# Design review: a minibinder for a Micromonosporaceae NUDIX hydrolase

The target is a NUDIX hydrolase from Micromonosporaceae.

Target sequence: MYRFCGGCGTEFVDQSWPRLCASCGQYTFRGPKPLVKAVVPVARGRLMVARRDIEPRRGGLELPGGYIELGETWQEAMVRELREETGLVFGAGQVALHSVRSVGEFVTVFGLLPEIVELPTQRTEEASEFLALDGAVEMAFPSHHELVAEYFATGS

Starting binder: MNKALIAVEELAEKIKDPKIKSQLYSVKAMLQYLLEKEPEDKEGIVQAVEMQMDVVDTIETNDPDILKAIEKAKRQLRILRKENTDI

All structures and binding effects described here are computed, and none is measured.

## Round 1: R78Y+R81Q+E83I

In the R78Y+R81Q+E83I variant, predicted recognition of the target is poorer. In the starting binder's fourth helix, Arg78 forms a salt bridge with target Glu84, Arg81 rests against target Tyr67, and Glu83 meets target Ile54 and Glu55. The variant cannot be placed reliably, so its contacts are unknown. Removing two positive charges near acidic target residues may be the cost. The starting design remains the current lead.

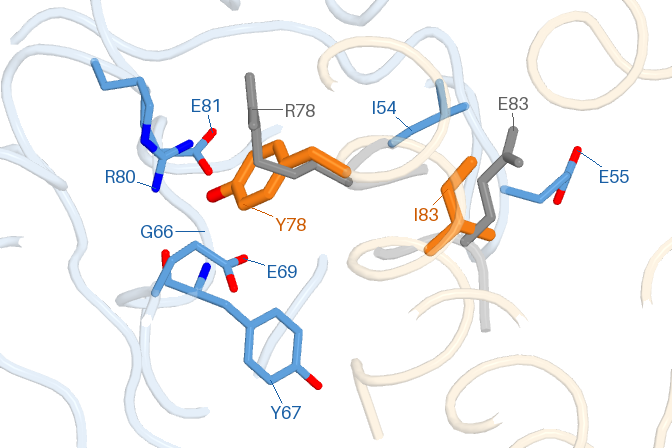
R78Y and E83I overlaid on the earlier pose near target Ile54, Glu55 and Arg80, with old side chains gray, new ones orange and target residues blue. Here and below, any dashes link polar atoms that lie close in one sampled model; the discussion ignores those that don't recur across predictions.

## Round 2: R81Y

Per the model, R81Y probably enhances recognition of the target. The tyrosine keeps arginine's contact with target Tyr67 and adds a hydrogen bond to target Lys33. The binder also shifts: its Met30 reaches target Phe4, and its Glu38 and Asp41 pair with target Arg3. Binder Glu43 leaves target Lys33 and Glu105, and binder Gln47 loses its hydrogen bond to target Tyr2. The gain may owe as much to this repositioning as to the ring. This becomes the current lead.

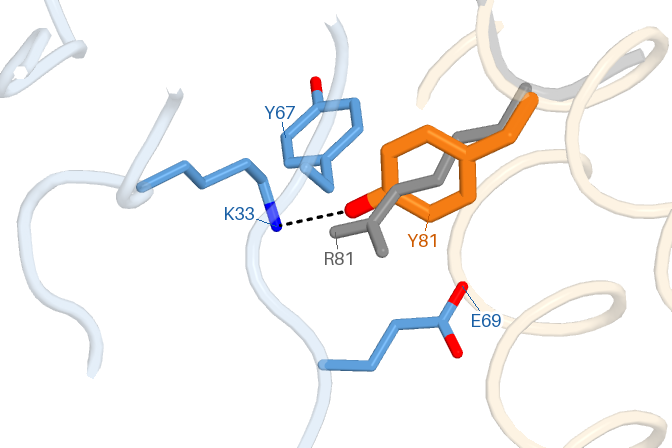
R81Y with target Lys33, Tyr67 and Glu69.

## Round 3: M30L+I87F

M30L+I87F makes predicted binding little different. In the binder's second helix, Leu30 touches target Phe4 as methionine does. At the C-terminus, Phe87 keeps target Leu35 and reaches Lys37 and Phe141, but gives up isoleucine's contacts with Tyr67 and Phe106 and its backbone hydrogen bond to Arg52. The exchange appears roughly even, and neither change is kept.

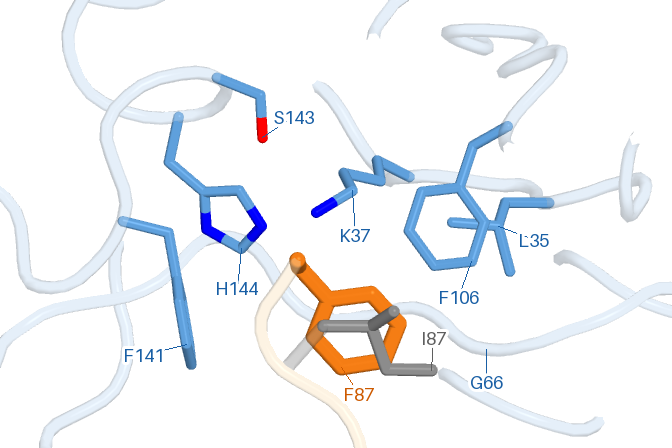
I87F among target Leu35, Lys37, Phe106 and Phe141.

## Round 4: M30L+Y81R

The M30L+Y81R variant shows poorer predicted binding. The restored Arg81 still meets target Tyr67 but lacks the hydrogen bond to Lys33, and binder Leu30 falls away from target Phe4. The salt bridges to target Arg3 disappear, while binder Glu43 returns to target Lys33 and Glu105. This looks like a reversal of the shift in round 2, and the current lead stands.

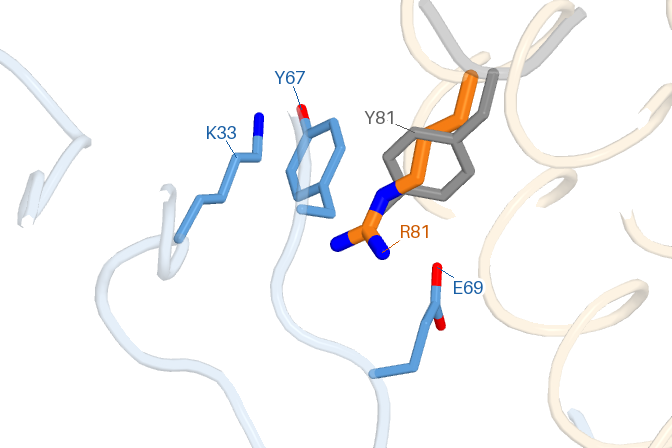
Y81R with target Lys33, Tyr67 and Glu69.

## Round 5: E43P+Q76H+I79L

Swapped into the current lead, E43P+Q76H+I79L is predicted to impair binding. In the binder's third helix, Pro43 still touches target Met1 but loses glutamate's hydrogen bond to its backbone. In the fourth, His76 only grazes target Glu125, to which glutamine donates a hydrogen bond. Binder Leu79 retains target Glu125 and Glu126 and adds Ile54, and binder Lys74 pairs with target Glu69. The lost hydrogen bonds may outweigh these additions. All three changes are dropped.

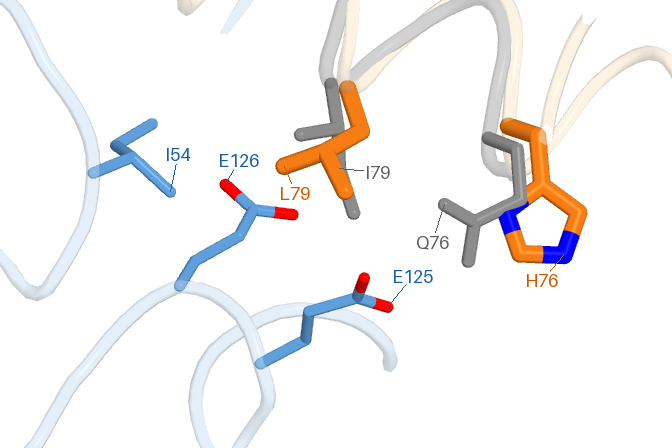
I79L and Q76H with target Ile54, Glu125 and Glu126.

## Round 6: K74E+R78K+D86E

In the K74E+R78K+D86E variant, predicted recognition is far poorer. In the current lead, Lys74 lies at the edge of target Glu69, Arg78 bridges target Glu69 and Glu84, and Asp86 in the tail pairs with target Arg57. No dependable arrangement emerges for the variant. Glu74 could repel target Glu69, and lysine may not span two carboxylates as arginine does, but these effects cannot be separated. Nothing is carried forward.

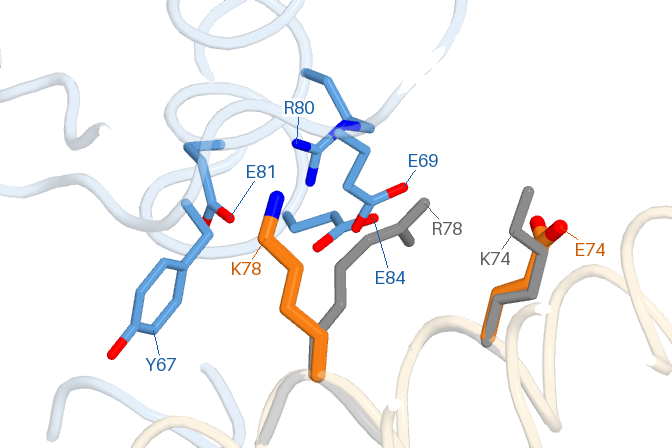
R78K and K74E overlaid on the earlier pose near target Glu69, Arg80 and Glu84.

## Round 7: E43D+K74E

Per the model, E43D+K74E probably impairs recognition severely. Again the binder's placement is uncertain. Asp43 may be too short to keep glutamate's hydrogen bond to the backbone of target Met1. K74E is common to both large losses, which casts suspicion on a negative charge beside target Glu69, although it is never tested alone. The current lead is unchanged.

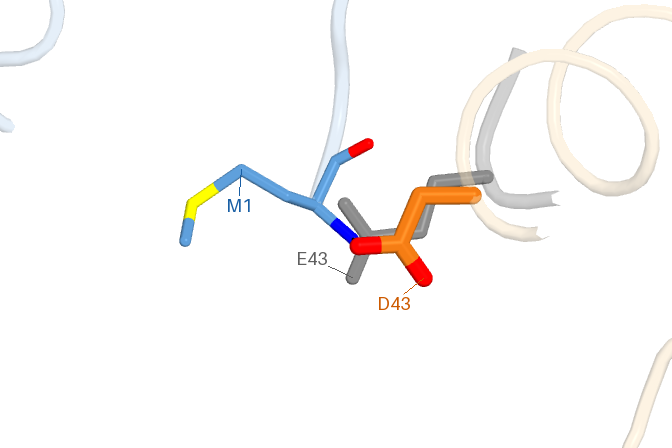
E43D beside target Met1.

## Round 8: M1P+Y81R+I87F

M1P+Y81R+I87F makes predicted binding far stronger. Binder position 1 has no lasting target contact as either residue. Arg81 gives up tyrosine's hydrogen bond to target Lys33, keeps Tyr67, and this time forms a salt bridge with Glu69. Phe87 settles against target Leu35, Lys37 and Phe141, as in round 3. Binder Met53 gains target Glu69, and binder Thr85 gains target Phe106.

Neither Y81R nor I87F improves the prediction when paired with M30L, so their value seems to depend on context, and an indirect effect of Pro1 cannot be excluded. All three changes enter the current lead.

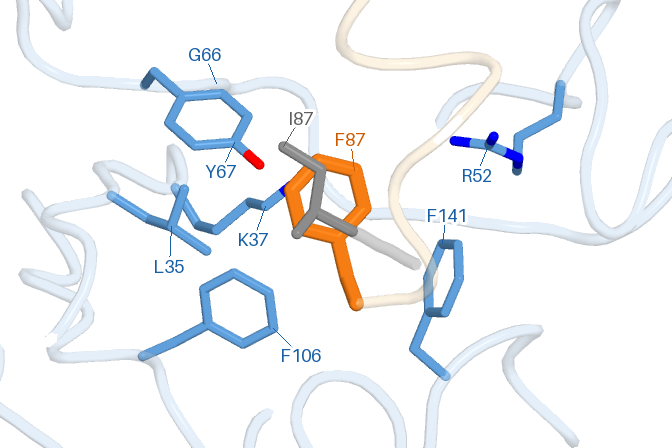
I87F with target Leu35, Lys37, Tyr67 and Phe141.

## Round 9: T85Y+D86W

The T85Y+D86W variant shows poorer predicted binding. In the binder's tail, Thr85 hydrogen-bonds to target Tyr67 and touches Phe106. Tyr85 keeps Phe106, bonds to Tyr67 through its backbone, and reaches Lys33 and Glu105. Trp86 abandons the salt bridge to target Arg57 and spreads across Leu35, Lys37, Phe141 and their neighbors, while binder Phe87 moves off target Leu35 and Phe141. The larger rings seem to compete for surface that is already well occupied, and they are not kept.

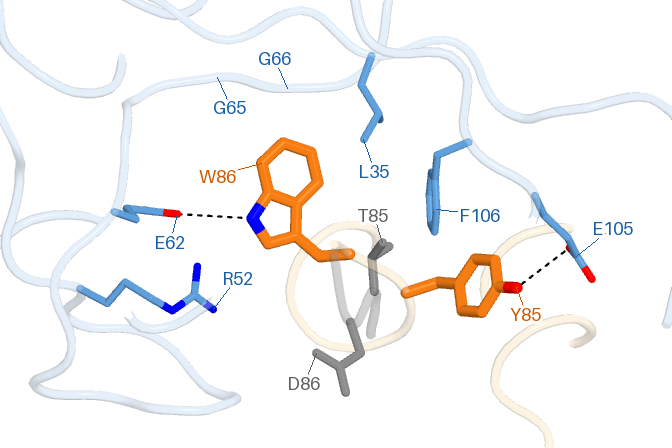
D86W and T85Y with target Leu35, Glu62, Glu105 and Phe106.

## Round 10: A29S+M30L+E60D

Swapped into the current lead, A29S+M30L+E60D is not expected to alter binding appreciably. Binder positions 29, in the second helix, and 60, in a loop, stay clear of the target. Leu30 keeps target Phe4 and loses methionine's contact with Gly9, apparently at little cost. The current lead stays.

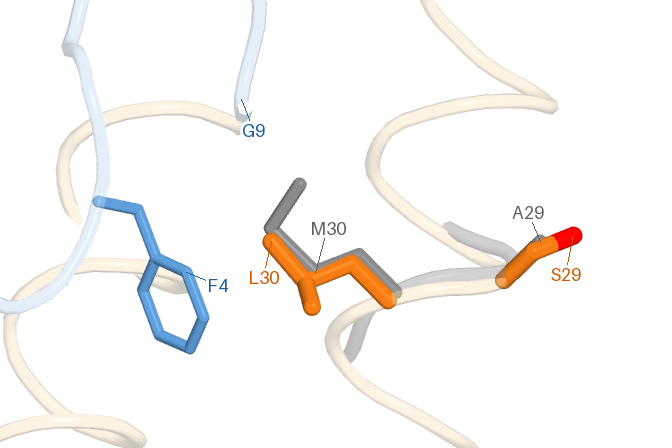
M30L and A29S near target Phe4 and Gly9.

## Round 11: E38D

In the E38D variant, predicted recognition is intact. This binder loop residue forms a salt bridge with target Arg3 at either length, suggesting that the charge matters more than the reach. Glu38 is retained.

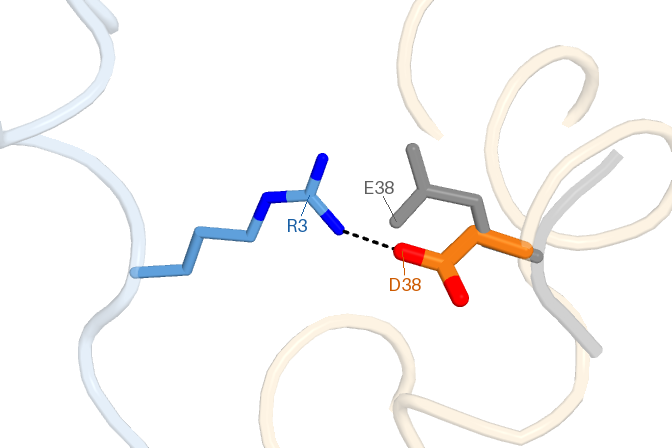
E38D beside target Arg3.

## Round 12: M30L+E50Q

Per the model, M30L+E50Q probably enhances recognition. Leu30 again keeps target Phe4 and releases Gly9. In the binder's third helix, Glu50 has a salt bridge with target Lys33, whereas Gln50 makes no persistent contact. The contacts do not explain the gain. Round 10 hints that M30L contributes little, but E50Q is never tested alone. Both changes join the current lead.

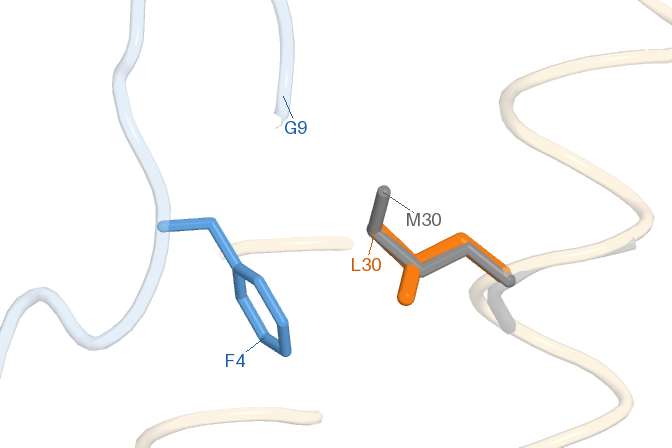
M30L with target Phe4 and Gly9.

## Round 13: R75Y

R75Y makes predicted binding essentially no different. In the binder's fourth helix, Arg75 hydrogen-bonds to the backbone of target Glu84 and forms a salt bridge with Glu125. Tyrosine loses both bonds but lies against both residues, and binder Lys82 fits closer to target Glu126. Packing may offset the lost polar contacts. Arg75 stays.

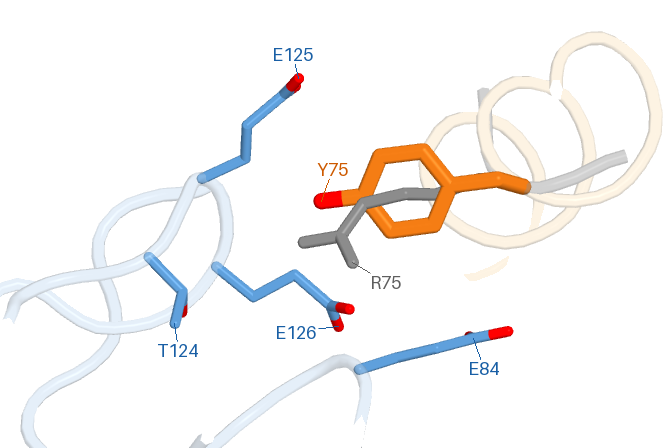
R75Y with target Glu84, Thr124, Glu125 and Glu126.

## Round 14: Q47E+D86P

The Q47E+D86P variant shows poorer predicted binding. In the binder's third helix, Gln47 hydrogen-bonds to the backbone of target Arg3 and Phe4. Glu47, lacking the amide donor, moves toward target Met1 and Tyr2. Binder Leu30 and Leu34 lose target Phe4, and binder Glu38 loses target Arg3. In the tail, Pro86 forfeits the salt bridge to target Arg57 and merely brushes Pro56 and Phe141. Either change could be responsible, and neither is kept.

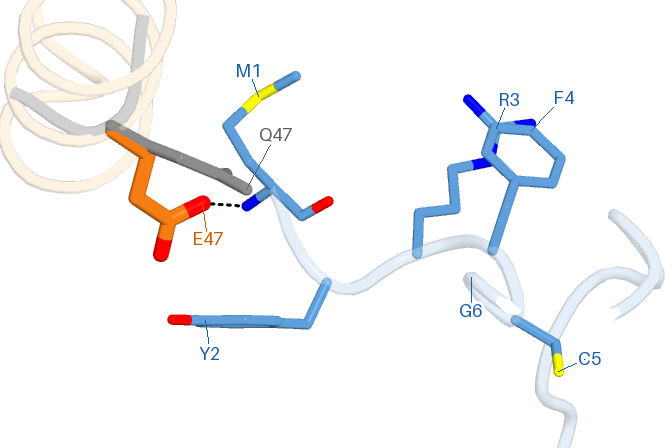
Q47E beside target Met1, Tyr2, Arg3 and Phe4.

## Round 15: R75H

Swapped into the current lead, R75H is predicted to leave binding about the same. Histidine touches target Glu84 but makes neither arginine's hydrogen bond nor its salt bridge to Glu125. Small packing gains appear between binder Lys82 and target Glu126, and between binder Asp86 and target Pro56. As with tyrosine, the charge here seems dispensable. The change is not adopted.

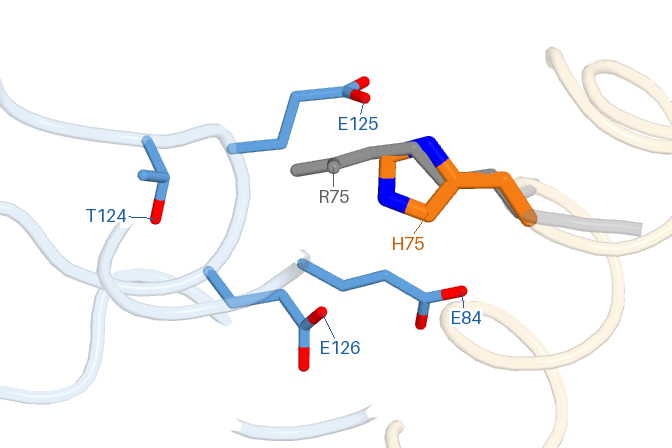
R75H with target Glu84, Thr124, Glu125 and Glu126.

## The resulting design: M1P+M30L+E50Q+I87F

The best design comes from round 12, with position 81 back at its original arginine. Its predicted binding is far better than the starting binder's, and its interface is modelled with confidence.

Final binder: PNKALIAVEELAEKIKDPKIKSQLYSVKALLQYLLEKEPEDKEGIVQAVQMQMDVVDTIETNDPDILKAIEKAKRQLRILRKENTDF

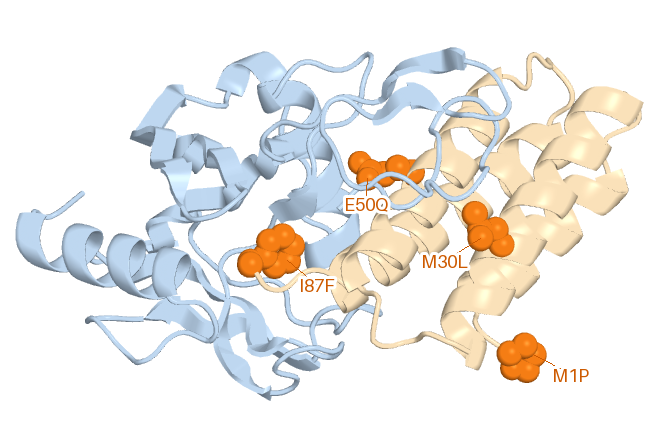
The whole final complex, with the target pale blue, the binder pale orange and side chains that differ from the start as orange spheres.

## What the predictions favor

The target's acidic surface appears to want positive side chains from the binder's fourth helix: Arg78 for target Glu69 and Glu84, and Lys82, never varied, for target Glu81, Glu85 and Glu126. Binder position 81 favors a side chain that covers target Tyr67, either tyrosine or arginine depending on context. Binder Gln76 supplies a hydrogen bond to target Glu125, while position 75 accepts arginine, tyrosine or histidine.

In the binder's tail, the favored arrangement is a compact Thr85 at target Tyr67, an acidic Asp86 at target Arg57, and an aromatic Phe87 against target Leu35, Lys37 and Phe141.

The target's N-terminus suits hydrophobic binder residues at 30 and 34 around Phe4, acidic ones at 38 and 41 for Arg3, and Glu43 and Gln47 for backbone hydrogen bonds. Binder position 50 need not be charged.

The predictions argue against an acid at binder position 74, large rings at both 85 and 86, and changes that remove the hydrogen bonds of 43, 47 or 76. These warnings all come from combined changes, so the individual culprits remain uncertain.